# A minibinder against an exposed phenylalanine on a 2'-5' RNA ligase

A phenylalanine stands out from a helix of the 2'-5' RNA ligase from Kriegella, offering a broad nonpolar surface amid amide and charged side chains. A 63-residue minibinder is modelled against this site and varied one mutant at a time, each compared with the best so far, the working design. All structures and outcomes here are computer predictions, and none has been measured.

Target sequence: MLFEFDSDINEYLVVVSPSETITNNVSFFKKLYHERFGRAHYINSKAHISLCHFDLLSSRESALKQEFDMYLNQLKGFEIGVSGFHGFQKNGLVYLKTEKEEIIRVQRLLTTVLRQRFHISKQIAQVLREPHITIARSNNDKQYTNSWNYFKDITYEHKFDVDRITVLRRKRTAATQKSSYKLAFEVVLGQC

Starting binder: SKKEKLKEKLKGYDFSEEDKKNLDSFLDNAPNFKANPEVYEDIGKIIKKMSEEDVKKFLKLLQ

In silico complex, binder last:
């Protein structure tokens, strides 16, 4: 029995990308955060709603796309709302809350495909399970408290149509060498 | 007010009439920054770091 080499494994992040308007608004909120409070986690990332996060052999990516296409083409697009700034003190997260019912339905479908077709029953843990768009994660409790007090009373209400999901990838490496995520493929939801 | 001070600072830019209208619309109808008026000061600091062309591009992206 020979040992397995790790160089052929990708880290996949499956997301919903909001509309261009919401993406630009979130980019602006991240700029406000950075201007006032300095550097933080996710301060330069693009707005997204995370659906699932897992490792997979790179040789299985074509099969992943085929299975996702087949299962998600059966779902019609849907509209979701984005409403209000929220804070999660435990993880120092300032975020926008999103409607959850349809997002959770897509998450469950993706998880079922991963489990049944790829034998992936464990995913990389999310710090916040509630569907959301992260503004930033603070480096310490003082930064969290100050940033949360800055955003908590600002109102924001928007909505957008979800017609696809985006699958991002990066090579799985040691934490000190993590590269940025790049587009692997998109999956278009079915039309009705 | 801090919003009015921001608008005054932006008068130094050579905006078209359409860009001025878009700027006013953003500042008046964006997320309720009135709950934390210090946001307008921070917007001013962000815009100061940008060229006039970049400010126009930025404001269009917020629409």
């Amino acid at each position: 029995m020979l040992f397995e080499f790790d160089s052929d494994i990708n880290e996949y992040l499956v997301v919903v990308s909001p509309s261009e308007t919401i993406t630009n608004n979130v980019s602006f909120f991240k700029k406000l955060y950075h201007e006032r409070f300095g550097r933080a986690h996710y301060i330069n990332s693009k707005a997204h709603i995370s659906l699932c996060h897992f490792d997979l052999l790179s040789s299985r990516e074509s099969a992943l796309k085929q299975e996702f296409d087949m299962y998600l083409n059966q779902l019609k697009g849907f509209e979701i709302g984005v409403s209000g700034f929220h804070g999660f003190q435990k993880n120092g997260l300032v975020y926008l809350k999103t409607e959850k019912e349809e997002i959770i339905r897509v998450q469950r479908l993706l998880t079922t495909v991963l489990r049944q077709r790829f034998h992936i029953s464990k995913q990389i843990a999310q710090v916040l399970r509630e569907p959301h768009i992260t503004i930033a994660r603070s480096n310490n409790d003082k930064q969290y408290t100050n940033s949360w007090n800055y955003f908590k009373d600002i109102t924001y209400e928007h909505k957008f149509d979800v017609d696809r999901i985006t699958v991002l990838r990066r090579k799985r490496t040691a934490a000190t060498q993590k590269s940025s995520y790049k587009l692997a493929f998109e999956v278009v939801l079915g039309q009705c | 007010s801090k919003k009015e001070k921001l608008k005054e600072k932006l008068k130094g830019y050579d905006f078209s009439e359409e860009d001025k209208k878009n700027l006013d619309s953003f500042l008046d109808n964006a997320p309720n920054f009135k709950a934390n008026p210090e946001v307008y000061e921070d917007i001013g600091k962000i815009i100061k770091k940008m060229s006039e062309e970049d400010v126009k591009k930025f404001l269009k992206l917020l629409q």

The phenylalanine is the target's F28, and in the starting model the binder's F26, F33, I43, I46, F58 and L62 gather around it. Binder helix 3 runs along target K31, L32, E35 and R36. The preceding binder loop meets the target stretch from Y150 to Y156, while helix 4 reaches target N24.

## Helix 2, helix 3 and the loop between them

The binder replacement N22D is predicted to be damaging. N22 lies in helix 2 and has no lasting contact with the target, yet the mutant cannot be placed with confidence. The added negative charge may disturb the binder itself, but the contacts offer no explanation.

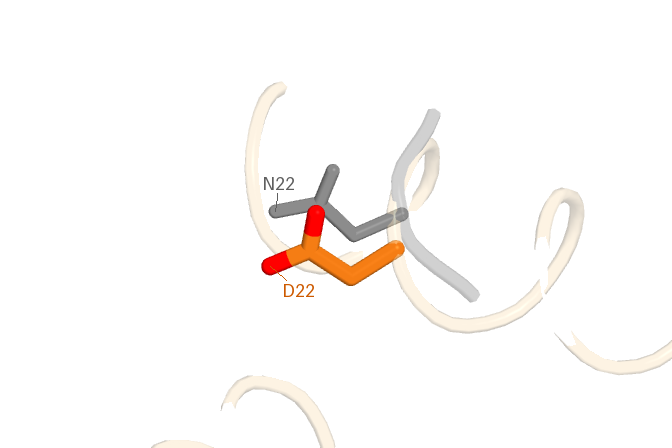
N22D is overlaid on the earlier pose, with the old side chain gray and the new one orange; target residues, blue in these close-ups, are too distant to appear. Only one of the repeated predictions is pictured each time, with dashes for its possible hydrogen bonds; the discussion ignores those that don't recur across predictions.

With D42M/Q63L, the modelled interaction gets weaker. The binder's D42, in helix 3, forms a salt bridge with target R36 and a hydrogen bond with target Y150, whereas the terminal Q63 only grazes target T21. The mutant has no reliable pose. Methionine cannot reproduce the aspartate's polar bonds, which makes it the likelier cause, although the two replacements are not separated.

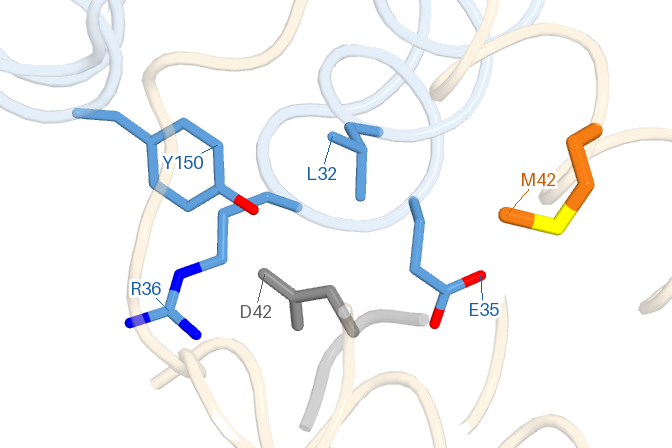
D42M is overlaid on the earlier pose beside target L32, E35, R36 and Y150.

I46L is predicted to be tolerated, ranking about level with the working design, and is not adopted. In binder helix 3, either isomer rests against target K31, L32 and E35. Lysine and glutamate have hydrocarbon stems beneath their charged tips, so a nonpolar side chain can suit this apparently polar patch.

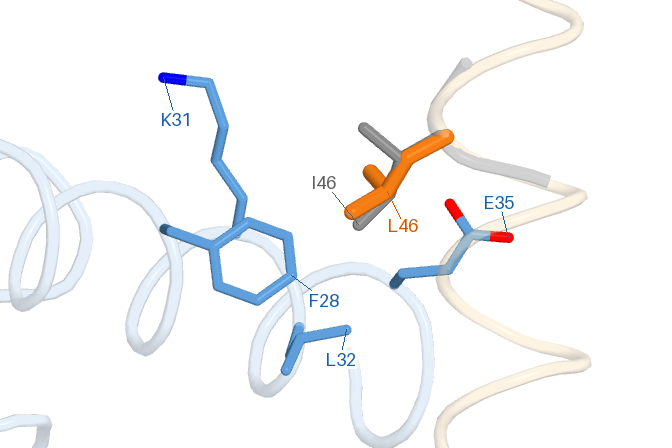
I46L is shown with target F28, K31, L32 and E35.

V39L ranks far lower. The binder's V39, early in helix 3, sits against target L32 and Y150, and with leucine the model finds no convincing arrangement. Both side chains are hydrophobic, so the difficulty is probably shape: leucine reaches farther into a space that valine may already fill.

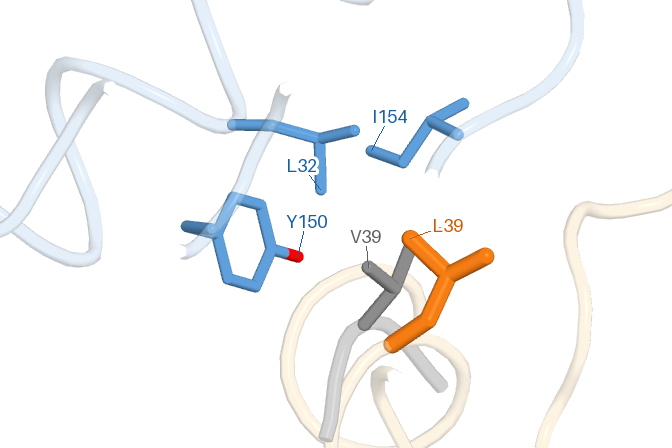
V39L is shown with target L32, Y150 and I154.

The paired loop replacements N32T/N36E weaken the modelled interaction. Binder N32 lies against target T155 and hydrogen-bonds to it, including a link between the two backbones, while binder N36 bonds to the backbone of target Y150. The mutant's placement is uncertain. Branched threonine could alter the loop's shape, and glutamate lacks asparagine's hydrogen-bond donor, so either could be responsible.

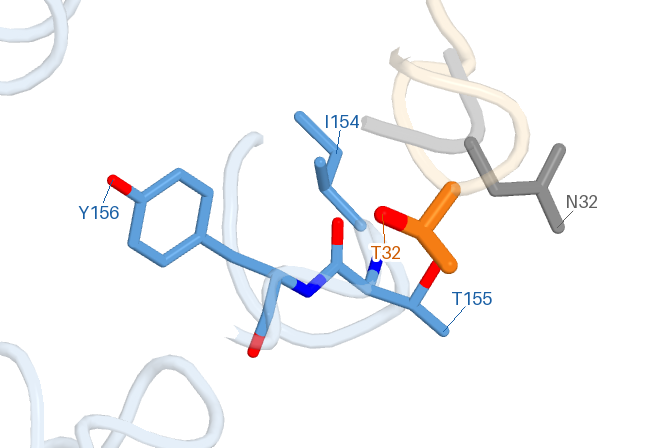
N32T is overlaid on the earlier pose beside target I154, T155 and Y156.

## Helix 4 and the helix 3 contact at position 46

N29H/L61K is predicted to be advantageous and becomes the working design. Binder loop position 29 makes no steady target contact as either residue. In helix 4, K61 does what L61 did, resting on target N24 and hydrogen-bonding to it through the backbone. Elsewhere, binder L62 gains contact with N24 and binder P31 leaves target Y156. Lysine may suit this polar edge, near target E20, better than leucine, but this mutant alone cannot apportion the credit.

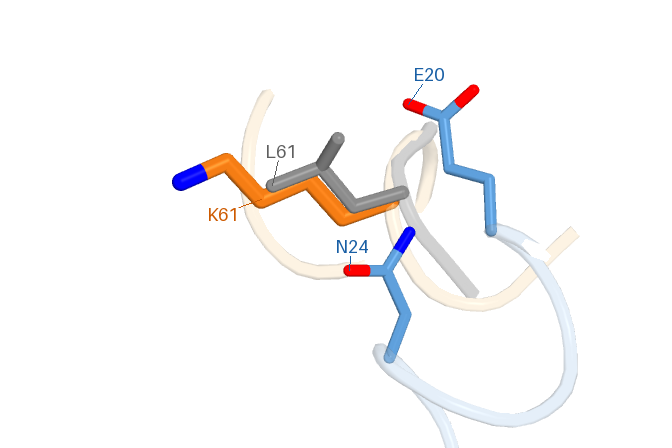
L61K is shown with target E20 and N24.

Made in this new background, I46L ranks lower. The leucine keeps target K31 and E35 but loses L32, and binder L62 slips away from target N24. The different branching of leucine may fit less well here, although the starting design accepted it.

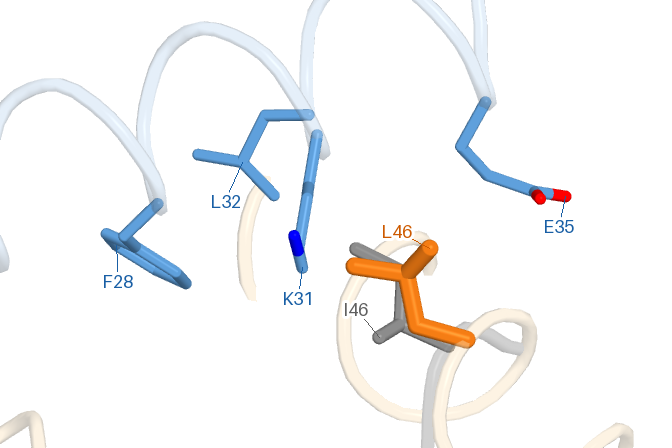
I46L is shown among target F28, K31, L32 and E35.

The reversion K61L is predicted to be severely damaging. Where the binder's lysine engages target N24, leucine leaves the complex without a dependable pose. Because H29 stays in place, this comparison isolates position 61 and shows that the working design depends on the lysine. Whether the histidine contributes remains open.

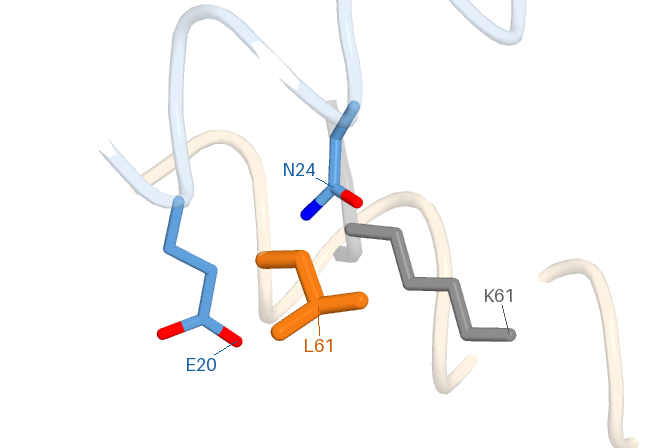
K61L is shown with target E20 and N24.

With L62V, the modelled interaction gets much stronger, and the replacement joins N29H/L61K in the working design. At the end of binder helix 4, leucine touches target N24 and F28, whereas valine touches N24 and N25. Binder I46 now reaches F28, and P31 regains target Y156. In exchange, binder F33 leaves F28, and D42 loses its close packing with target R36 and Y150 while keeping its polar bonds to them. The shorter side chain plausibly lets the binder settle differently along the target helix.

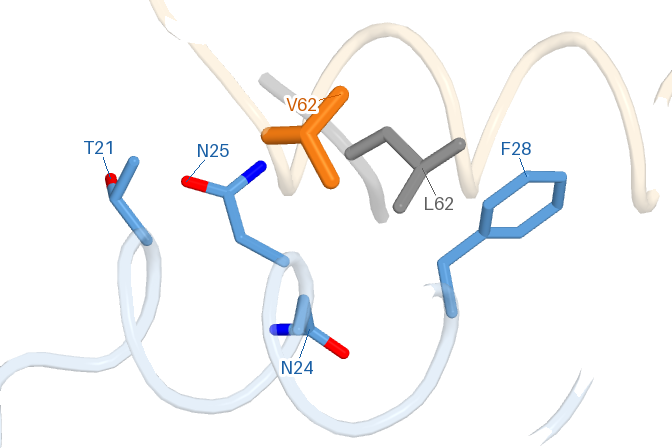
L62V is shown with target T21, N24, N25 and F28.

K61L, now alongside V62, again ranks far lower. Both side chains contact target N24, and the differences appear elsewhere. Binder N32 still touches target T155 but loses the backbone-to-backbone bond, F33 leaves target F29, and I46 leaves F28, though D42 packs against R36 again. Lysine's charge may help orient the binder near target E20, but no salt bridge is seen to confirm this.

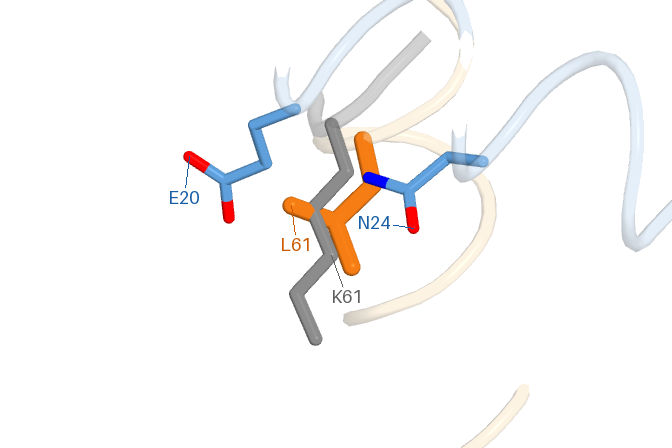
K61L is shown beside target E20 and N24.

Combining the two as I46L/K61L makes the modelled interaction much weaker. In the working design, binder I46 spans target F28, K31, L32 and E35, and K61 rests on N24; the mutant cannot be positioned reliably. K61L alone causes a large loss, so the share due to I46L is unknown.

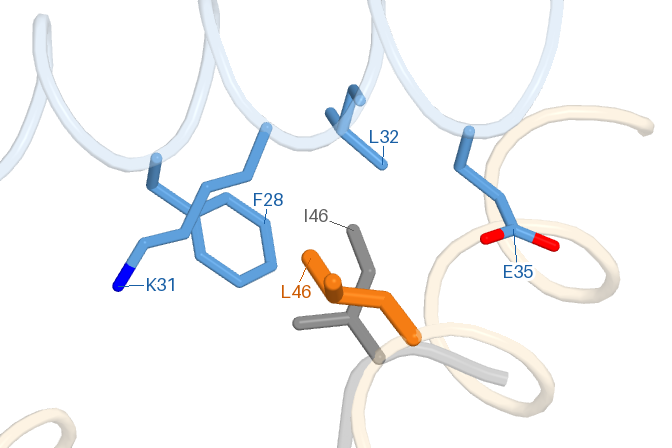
I46L is shown near target F28, K31, L32 and E35.

## The central loop and its flanking helices

V39K/K61F is predicted to be highly damaging. The binder gives up the valine against target L32 and Y150 and the lysine against N24, and no trustworthy pose emerges. A long, charged side chain at a snug nonpolar site and an aromatic ring at a polar edge are both plausible liabilities. Each agrees with the earlier leucine results, though neither is tested alone.

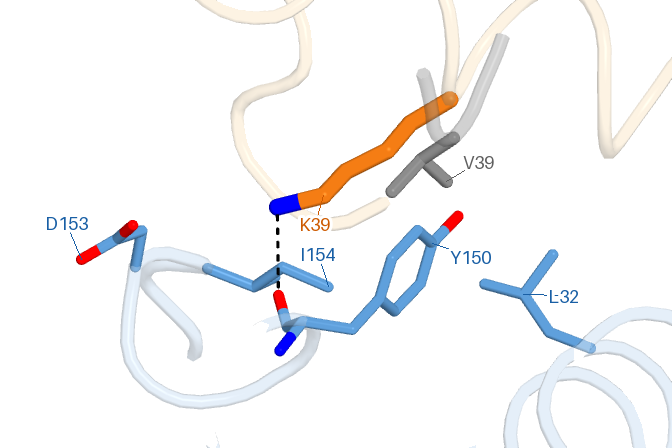
V39K is shown with target L32, Y150, D153 and I154.

A35L/I46L ranks much lower. In the binder loop, A35 fits against target D153, while leucine merely brushes F28 and I154. L46 retains target K31 and E35 but loses F28 and L32. The binder shifts, bringing V62 onto F28 and D42 against R36, but parting P31 from target F29 and Y156 and breaking the backbone bond between N32 and target T155. Extra bulk at 35 may displace the loop, although I46L could contribute.

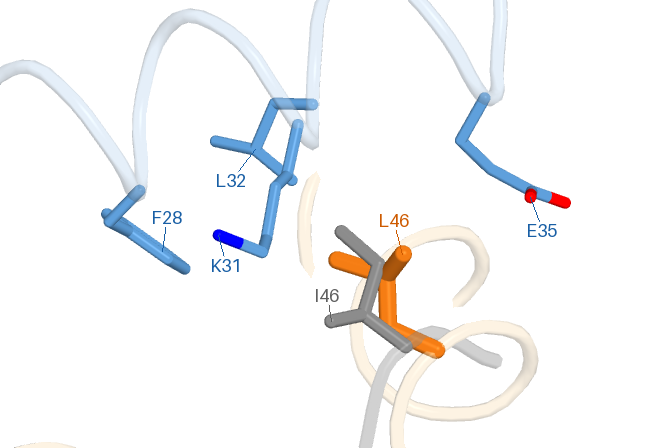
I46L is shown relative to target F28, K31, L32 and E35.

P31K/A35L also leaves the modelled interaction far weaker. Binder P31 normally nestles against target F29 and Y156, and A35 against D153, but neither new side chain holds a steady contact. The N32 backbone bond to target T155 disappears, and V62 leaves target N24 and N25. Binder D42 packs against target R36, but K45 also brings a like charge close to that arginine. Proline both stiffens a loop and packs well on aromatic rings, so its removal may compound any crowding at 35.

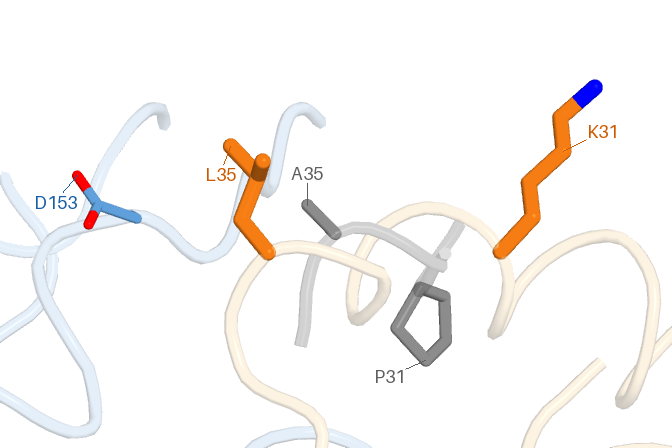
P31K/A35L is shown near target D153, with the old binder overlaid on the new pose.

For A35R/D42R, the predicted damage is large. The binder's A35 contacts target D153 and its D42 bonds to target R36 and Y150, but the mutant yields no credible pose. Arginine at 35 might seem a partner for D153, yet it may be too bulky, while arginine at 42 would face another positive charge. Their effects cannot be separated.

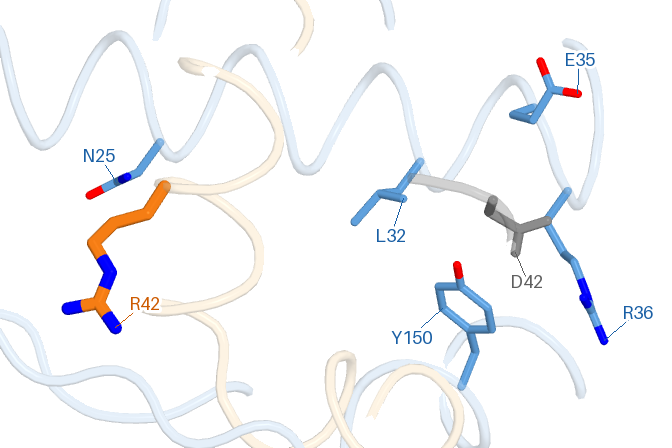
D42R is overlaid on the earlier pose beside target N25, L32, E35, R36 and Y150.

A30L/K61L falls far lower in the ranking. The binder loop's A30 lightly touches target N25, Y156, E157 and H158, whereas leucine skims only N25. Position 61 stays on target N24, but the binder moves: P31 leaves target F29 and Y156, and binder K34 takes over from N32 in bonding to the T155 backbone. This suggests a loop out of register, though K61L is costly enough alone that A30L cannot be judged.

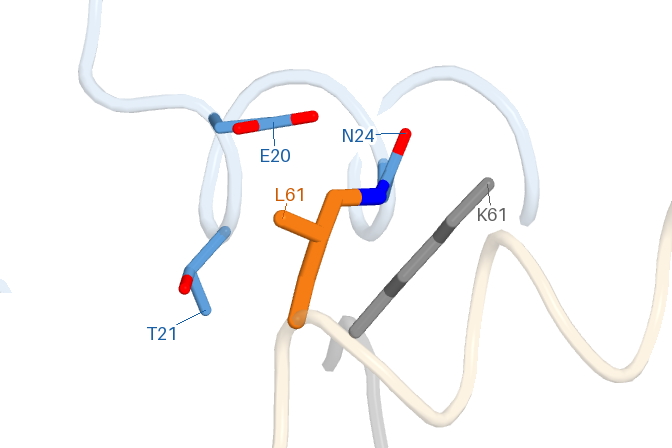
K61L is shown with target E20, T21 and N24.

I46L on its own, in the design carrying V62, is predicted to be damaging. Leucine touches target F28, K31, L32 and E35, just as isoleucine does. Binder A30 gains a backbone hydrogen bond to target H158, while binder E38 loses its packing against target R36. These small differences do not clearly explain the decline.

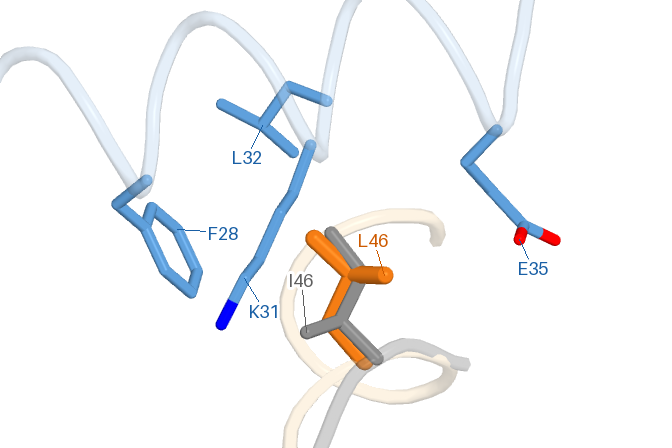
I46L is shown against target F28, K31, L32 and E35.

## What the site asks of a binder

The best design carries N29H/L61K/L62V and ranks far higher than the start, with a confidently predicted interface.

Final binder: SKKEKLKEKLKGYDFSEEDKKNLDSFLDHAPNFKANPEVYEDIGKIIKKMSEEDVKKFLKKVQ

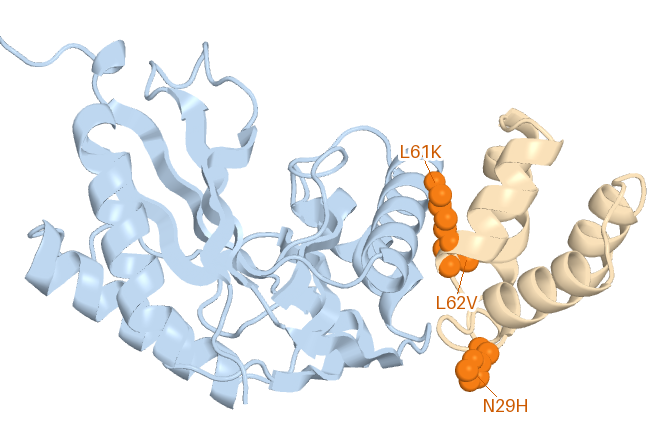
The final complex has the target in pale blue and the binder in pale orange, with side chains that differ from the start as orange spheres.

The predictions favor a nonpolar cover over target F28, supplied by binder F26, I43, I46 and F58, of which only position 46 is varied. Isoleucine is preferred there, since leucine at best matches it. Against target L32 and Y150, binder position 39 favors compact valine over longer side chains.

At the polar edge around target N24, the clearest preferences are lysine at binder position 61 and valine at 62. Leucine ranks much lower at either position in the improved designs. H29 is carried along without evidence of a role of its own.

Along helix 3, the favored model pairs binder E38 and D42 with target R36, and binder K49 with target E35. In the loop, it keeps P31 against the target's F29 and Y156, a small A35 against D153, and hydrogen bonds from N32 and N36 to the target backbone. The evidence for these positions comes from modelled contacts and double mutants, so it is less direct. On that basis, the predictions disfavor bulky additions to the loop, removal of the negative charge at 42, and changes that pull the loop backbone away from target T155.